# Fitting an antibody to a charged and aromatic site on an AlpA family protein

A surface that mixes charged groups with exposed hydrocarbon poses a double problem: a binder must cover the oily parts without stranding charges away from water. Our target, an AlpA family phage regulatory protein from Phyllobacteriaceae, has such a site, where arginines and acidic residues lie among tryptophan, tyrosine and methionine side chains.

Target sequence: MQLKHNPPAAGNSNLAAPQSQSTTFLQARQVRDRYNVSDMTIWRWLREQDFPQPVYIGRLRFWRLSDIEEWEARQASKGAA

Starting antibody Fv: VH: QVQLQESGPGLVKPSETLSLTCTVSGFSLLNSQIHWVRQAPGKGLEWLGVINLEEDTTYNTPFTSRLTISVDTSKNQFSLKLSSVTAADTAVYYCARYSLKEYIHWGQGTLVTVSS VL: EIVLTQSPDFQSVTPKEKVTITCRASQSVGKLLHWYQQKPDQSPKLLIKHASTLVSGIPSRFSGSGSGTDFTLTINSLEAEDAATYYCQQTGSNVMTFGQGTKLEIK

Predicted complex (target, then binder):
Amino acid sequence: MQLKHNPPAAGNSNLAAPQSQSTTFLQARQVRDRYNVSDMTIWRWLREQDFPQPVYIGRLRFWRLSDIEEWEARQASKGAA
Amino acid sequence: QVQLQESGPGLVKPSETLSLTCTVSGFSLLNSQIHWVRQAPGKGLEWLGVINLEEDTTYNTPFTSRLTISVDTSKNQFSLKLSSVTAADTAVYYCARYSLKEYIHWGQGTLVTVSS
Amino acid sequence: EIVLTQSPDFQSVTPKEKVTITCRASQSVGKLLHWYQQKPDQSPKLLIKHASTLVSGIPSRFSGSGSGTDFTLTINSLEAEDAATYYCQQTGSNVMTFGQGTKLEIK
């Protein structure tokens, strides 16, 4: 299994179904770096802010980037207090 | 049934390293963080740090240079090492499980005395 | 670091009376403040989570309130078994902290 930080090339707004798609996953370290927070903060967001649930592969947590971006859009539009 | 059991030596000499183990059972570790908390005799609770199964750690600021928290998932064991101990490190040491559903479960605690 | 200051440090209370313990945080923790009871030689026991949510199995005489920096634990009709030390804990920052504790004794 290989994870890529980069979003899928050119496919972000393309409604035509490409023959193959990359889904970008972020590991926990990449999520922490994205927000400059500790795992304690990610844990609180999972508990209290409806942060996307990870997919576990073994003991490692992975998040779909699209789920992360959707959550970010919800936070920005709601003005989460 | 959720169980956490601390173990380790009851006595540690000054300047040496305190080593403790927390053995856990009865729950999925994937939805858990393990925290370490201590309580000096007659004193309040002091949070030391936390670890998850990905080995992400956060330590309380005074302990960042002396504290190491680790996990051995094959043994369901979490470990704490505190180096260069003094009498001020004498305390009951607890491990505690933090979960998304049930919030917190505490071990029974183990007393460590730092003395010559 | 977020400092939690409890008041009072010690209180001697008559059974059946109302008891109020306060916890003040040096910075806002929102609702991320929790209350524990600890009896001698026992592990701490969670009473109230997220400022006001009573944990399952805890008697309804216990209640919590507050948000931000000022929080209160209330015992509405003190029973003898409530003699213990009470701690607040914040989980609003990367480093958790506890208040210094409030010891309740029965007169």

All structures and binding outcomes here are computed estimates, with no measurements behind them. Binder residues are labelled heavy or light, target residues carry no chain label, and numbering is sequential along each chain. Each mutant is built from and compared with the working design, the best so far.

## 1. Heavy L30H

Heavy L30H, in CDR-H1, is predicted to impair binding. The leucine rests against Y56 and hydrogen-bonds to it through the backbone. The mutant cannot be placed reliably, so poorer packing by the more polar histidine is only a guess. Leucine stays.

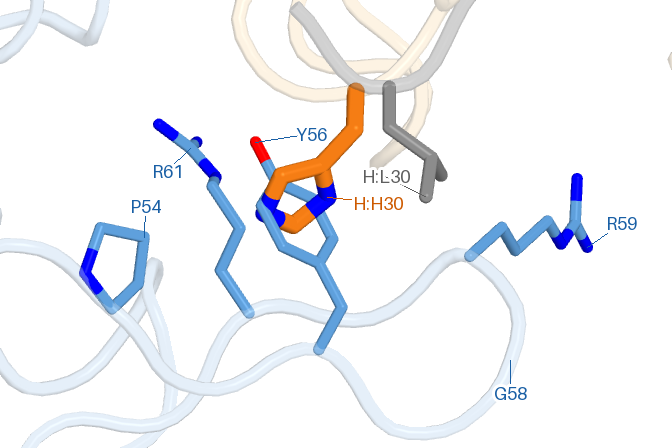
Heavy L30H is overlaid on the earlier pose near Y56 and G58, with the old side chain gray, the new one orange and target residues blue. Only one of the repeated predictions is pictured each time, with dashes for its possible hydrogen bonds; only those that persist from model to model count as bonds in the text.

## 2. Heavy L30W, E54M and S99Q

Together, heavy L30W, E54M and S99Q, one in each heavy-chain CDR, give a predicted loss and are dropped. Beforehand, heavy L30 contacts Y56, heavy E54 forms a salt bridge with R61, and the heavy S99 backbone hydrogen-bonds to R47. Methionine cannot keep that salt bridge, but without a dependable structure or separate mutants, no single mutation takes the blame.

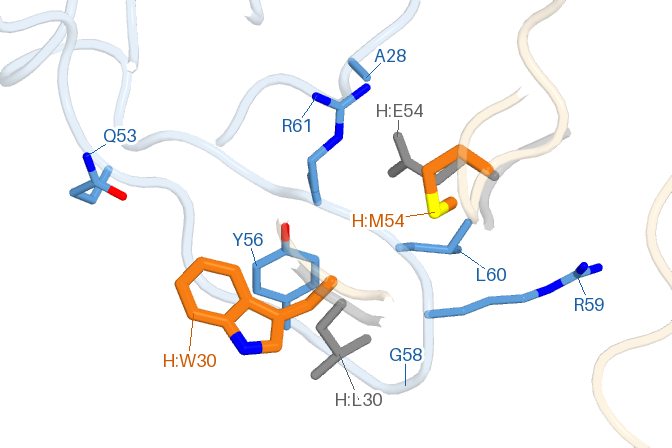
Heavy E54M and L30W are overlaid on the earlier pose beside Y56, L60 and R61.

## 3. Light L32Y, H50K and T91W

Light L32Y, H50K and T91W, spanning the light-chain CDRs, leave predicted binding about level. Tyrosine inherits leucine's contact with E48, lysine adds a salt bridge to E48, and the tryptophan backbone hydrogen-bonds to R44. These plausible additions bring no net benefit, and the working design is unchanged.

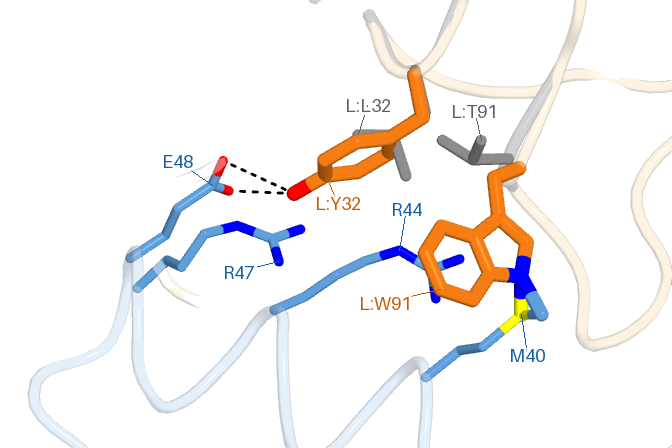
Light L32Y and T91W appear near R44 and E48, with the old binder overlaid on the new pose.

## 4. Heavy Y98E

Heavy Y98E, in CDR-H3, brings a predicted gain and is kept. Tyrosine only grazes W43 and R47, whereas glutamate lies against W43 and forms a salt bridge with R47. Pairing this helical arginine with a carboxylate probably explains the gain. Nearby, the backbone hydrogen bond to Y56 shifts from heavy L30 to heavy N31, and heavy Q33 gains a hydrogen bond to W43.

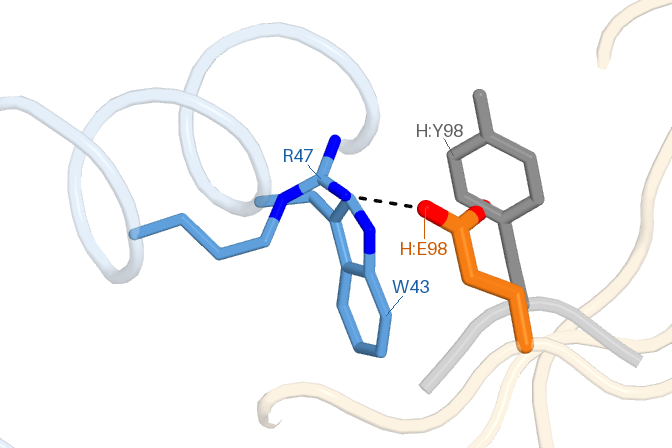
Heavy Y98E is shown with W43 and R47.

## 5. Heavy L100Q

A predicted loss follows heavy L100Q, also in CDR-H3. Leucine nestles against W43, L46 and R47. Glutamine keeps those neighbours and adds a hydrogen bond to the W43 backbone, which perhaps fails to repay the cost of taking an amide out of water. Leucine is retained.

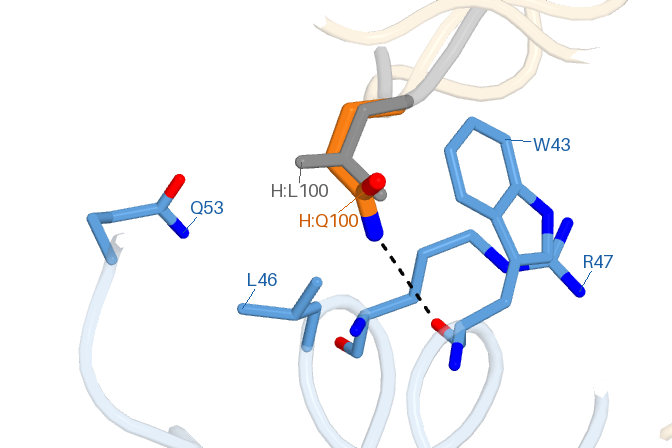
Heavy L100Q is shown among W43, L46 and R47.

## 6. Heavy N31I

Heavy N31I, in CDR-H1, is predicted to impair binding severely and is rejected. Asparagine sits against Y56, hydrogen-bonding through both side chain and backbone. Branched, nonpolar isoleucine may fit badly here, though its placement is too uncertain to tell.

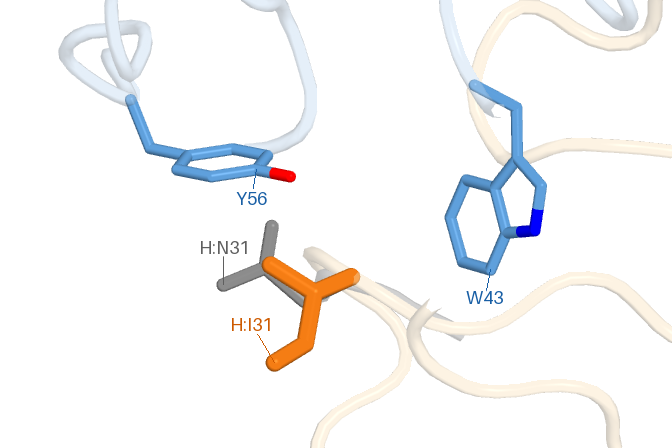
Heavy N31I is overlaid on the earlier pose near W43 and Y56.

## 7. Heavy N31Y

At the same position, heavy N31Y gives a predicted loss. Tyrosine still touches Y56 but loses the hydrogen bonds, and heavy E98 slips away from W43. Taken with the isoleucine result, this suggests that bulky replacements disturb the loop's approach to Y56. Asparagine stays.

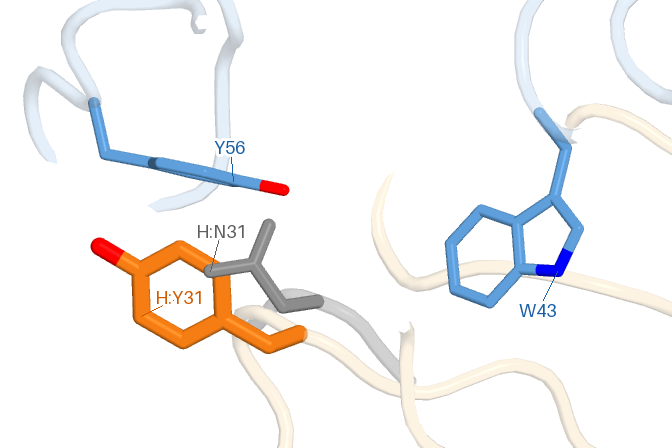
Heavy N31Y is shown beside W43 and Y56.

## 8. Light N94D

Light N94D, in CDR-L3, is predicted to improve binding and joins the working design. Asparagine hydrogen-bonds to S38, T41 and R44 while leaning on M40. Aspartate keeps the S38 and M40 contacts, gives up the T41 bond and forms a salt bridge with R44. Because the side chains are nearly the same shape, charge is the likely cause.

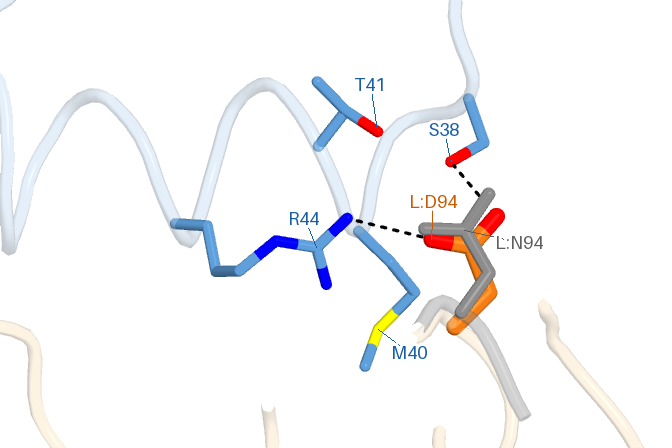
Light N94D is shown with S38, M40, T41 and R44.

## 9. Light S93I

Next door, light S93I makes no appreciable predicted difference and is set aside. Serine and isoleucine both merely brush R44, suggesting that this side chain has little to do. Heavy E98 loses its packing against W43 without evident cost.

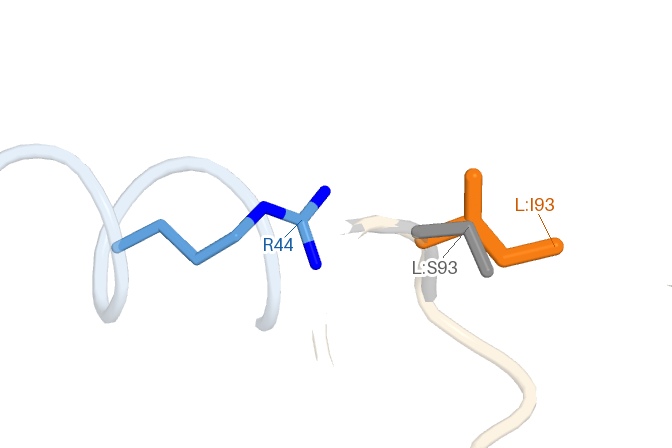
Light S93I is shown near R44.

## 10. Light D94H

Light D94H produces a large predicted loss. Histidine gives up the R44 salt bridge, the S38 hydrogen bond and the close fit against M40. This supports the inference that a compact acid suits this part of CDR-L3, and aspartate remains.

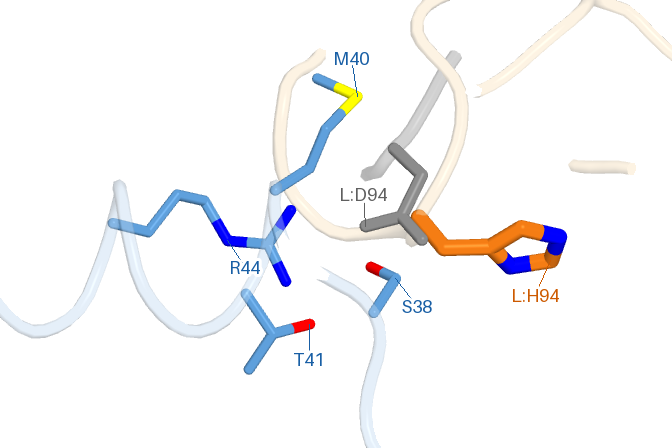
Light D94H is shown beside S38, M40 and R44.

## 11. Heavy L30W and E102D, light M96W

Combining heavy L30W, heavy E102D and light M96W is predicted to impair binding, so none is kept. At heavy 30, tryptophan leans on R59 instead of Y56, and heavy L53 loses its packing there. Heavy 102 in CDR-H3 and light 96 in CDR-L3 stay at the fringes of R47 and M40, respectively. The rearrangement around heavy 30 may matter, but it is not isolated.

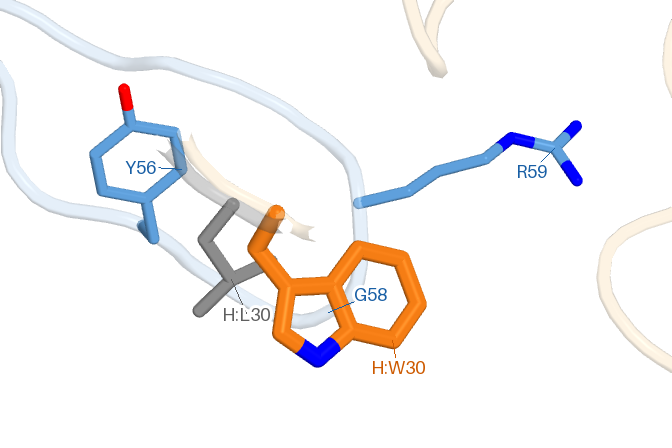
Heavy L30W is shown with Y56, G58 and R59.

## 12. Heavy L100F

Heavy L100F comes out as a predicted loss. Phenylalanine keeps L46 and R47 and reaches Q53 but leaves W43, with which heavy Q33 and heavy E98 also lose interactions. Since glutamine fares poorly too, this position seems to need leucine's shape as well as its hydrophobicity. Leucine stays.

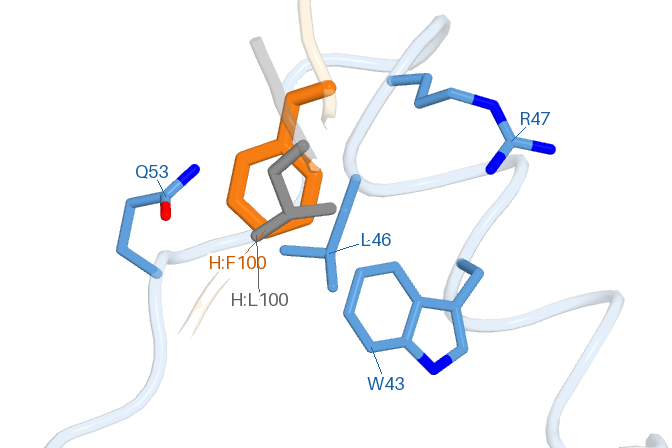
Heavy L100F is shown among W43, L46, R47 and Q53.

## 13. Light S93N

Predicted binding holds steady with light S93N, which is not adopted. A marginal contact with R44 becomes a hydrogen bond, but through the backbone, consistent with side-chain identity mattering little here.

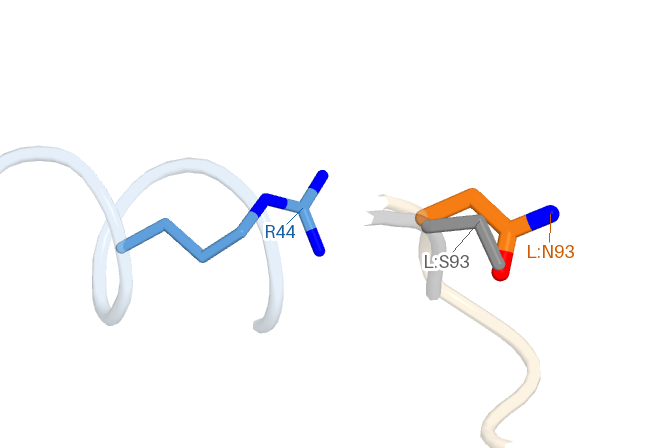
Light S93N is shown next to R44.

## 14. Heavy Q33K

Heavy Q33K, in CDR-H1, is predicted to impair binding and is discarded. Lysine stays against W43 but lacks glutamine's hydrogen bond to it, and contacts elsewhere with D39, M40 and E48 are lost. Unlike an amide, charged lysine cannot accept a hydrogen bond, and it may be unwelcome on an arginine-rich surface.

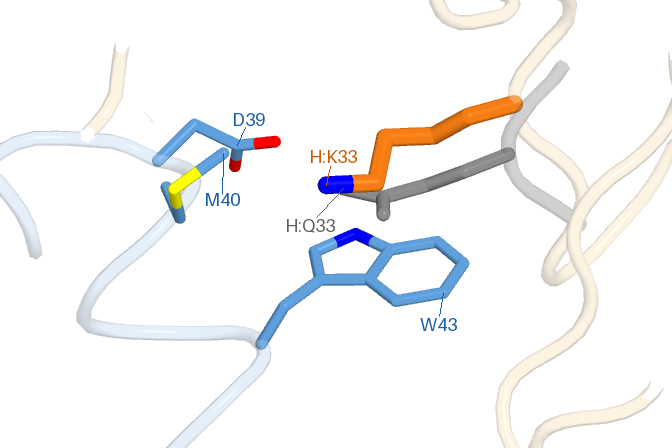
Heavy Q33K is shown with D39, M40 and W43.

## 15. Heavy N31G, S32T and E98D

Heavy N31G, S32T and E98D are together predicted to be neutral and are not carried forward. Glycine hydrogen-bonds to Y56 through its backbone, threonine skims W43 as serine does, and aspartate keeps the R47 salt bridge while losing the packing against W43. Opposing effects could cancel, but the result suggests that heavy 31 tolerates a small residue and heavy 98 either acid.

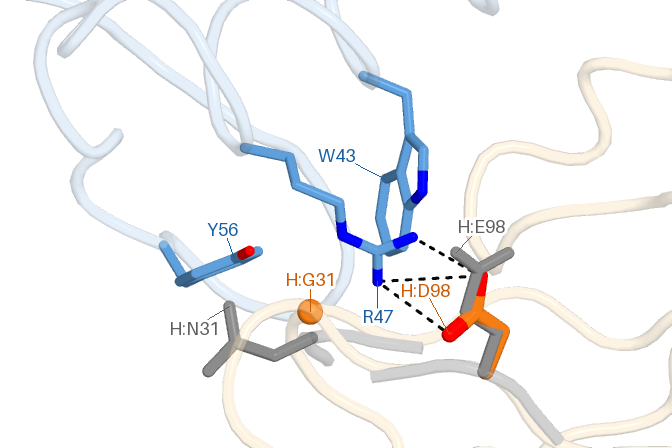
Heavy N31G and E98D are shown with W43, R47 and Y56.

## 16. Heavy L30Y, light G92A and M96Y

Heavy L30Y with light G92A and M96Y yields a large predicted gain, and all enter the working design. Heavy Y30 keeps leucine's contact with Y56 and adds a hydrogen bond to the G58 backbone. In CDR-L3, where the old residues hardly reach the target, light A92 makes a backbone hydrogen bond to R44, while light Y96 covers M40 and hydrogen-bonds to R47. Light T91 also gains hydrogen bonds to R47. Tyrosine's pairing of ring and hydroxyl plausibly suits this mixed surface, although the credit belongs to the whole set.

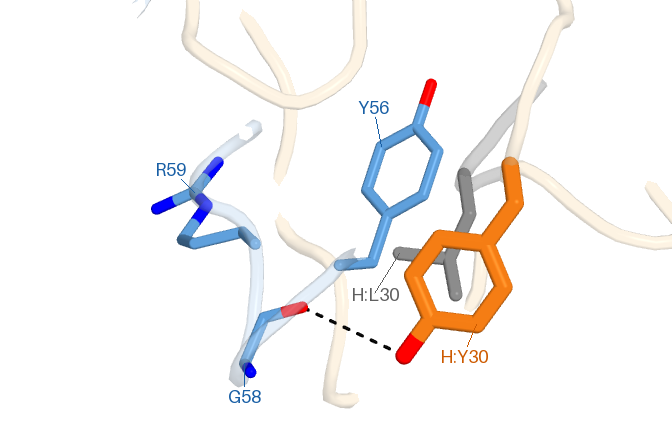
Heavy L30Y is shown with Y56, G58 and R59.

## 17. Heavy Q33W and E98I, light A92D

Heavy Q33W, heavy E98I and light A92D cause a large predicted loss and are rejected. Beforehand, both heavy residues hydrogen-bond to W43, heavy E98 pairs with R47, and the light A92 backbone engages R44. Isoleucine cannot form the salt bridge and tryptophan may crowd W43, but there is no trustworthy structure to show what happens.

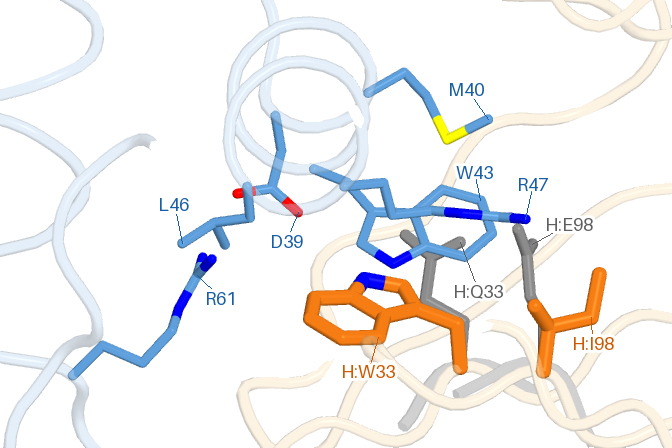
Heavy Q33W and E98I are shown near D39, M40, W43 and R47.

## The resulting design

The best design carries heavy L30Y and Y98E with light G92A, N94D and M96Y, and is predicted to bind far better than the start.

Final sequence: VH: QVQLQESGPGLVKPSETLSLTCTVSGFSLYNSQIHWVRQAPGKGLEWLGVINLEEDTTYNTPFTSRLTISVDTSKNQFSLKLSSVTAADTAVYYCARESLKEYIHWGQGTLVTVSS VL: EIVLTQSPDFQSVTPKEKVTITCRASQSVGKLLHWYQQKPDQSPKLLIKHASTLVSGIPSRFSGSGSGTDFTLTINSLEAEDAATYYCQQTASDVYTFGQGTKLEIK

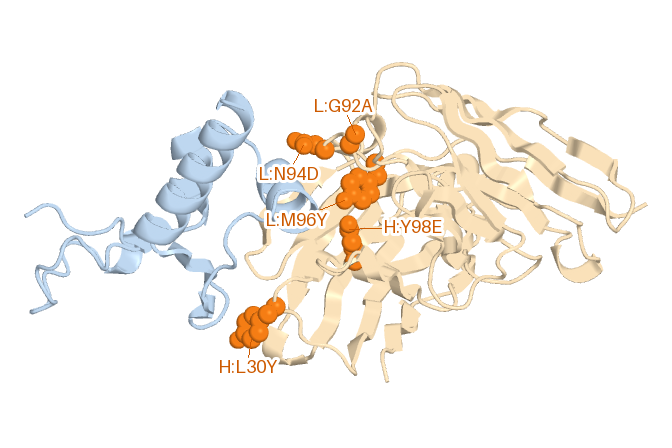
The whole complex shows the target in pale blue, the binder in pale orange and the side chains that differ from the start as orange spheres.

## What this target asks of a binder

The predictions favor acids facing the target's arginines: heavy 98 at R47 and light 94 at R44. In the modelled complex, CDR-H2 repeats this pattern, with heavy E54, E55 and D56 collectively engaging R32, R59 and R61.

Around W43, they favor leucine at heavy 100 and glutamine at heavy 33, and beside Y56, a small residue at heavy 31 that preserves hydrogen bonding. Tyrosines at heavy 30 and light 96, with alanine at light 92, are favored as a group, while light 93 is permissive.

The changes to avoid, by these predictions, are histidine at heavy 30, bulk at heavy 31, lysine at heavy 33, glutamine or phenylalanine at heavy 100, and removal of the paired acids. An extra hydrogen bond or salt bridge does not by itself ensure a predicted gain, so judge each side chain by its fit with all its neighbours.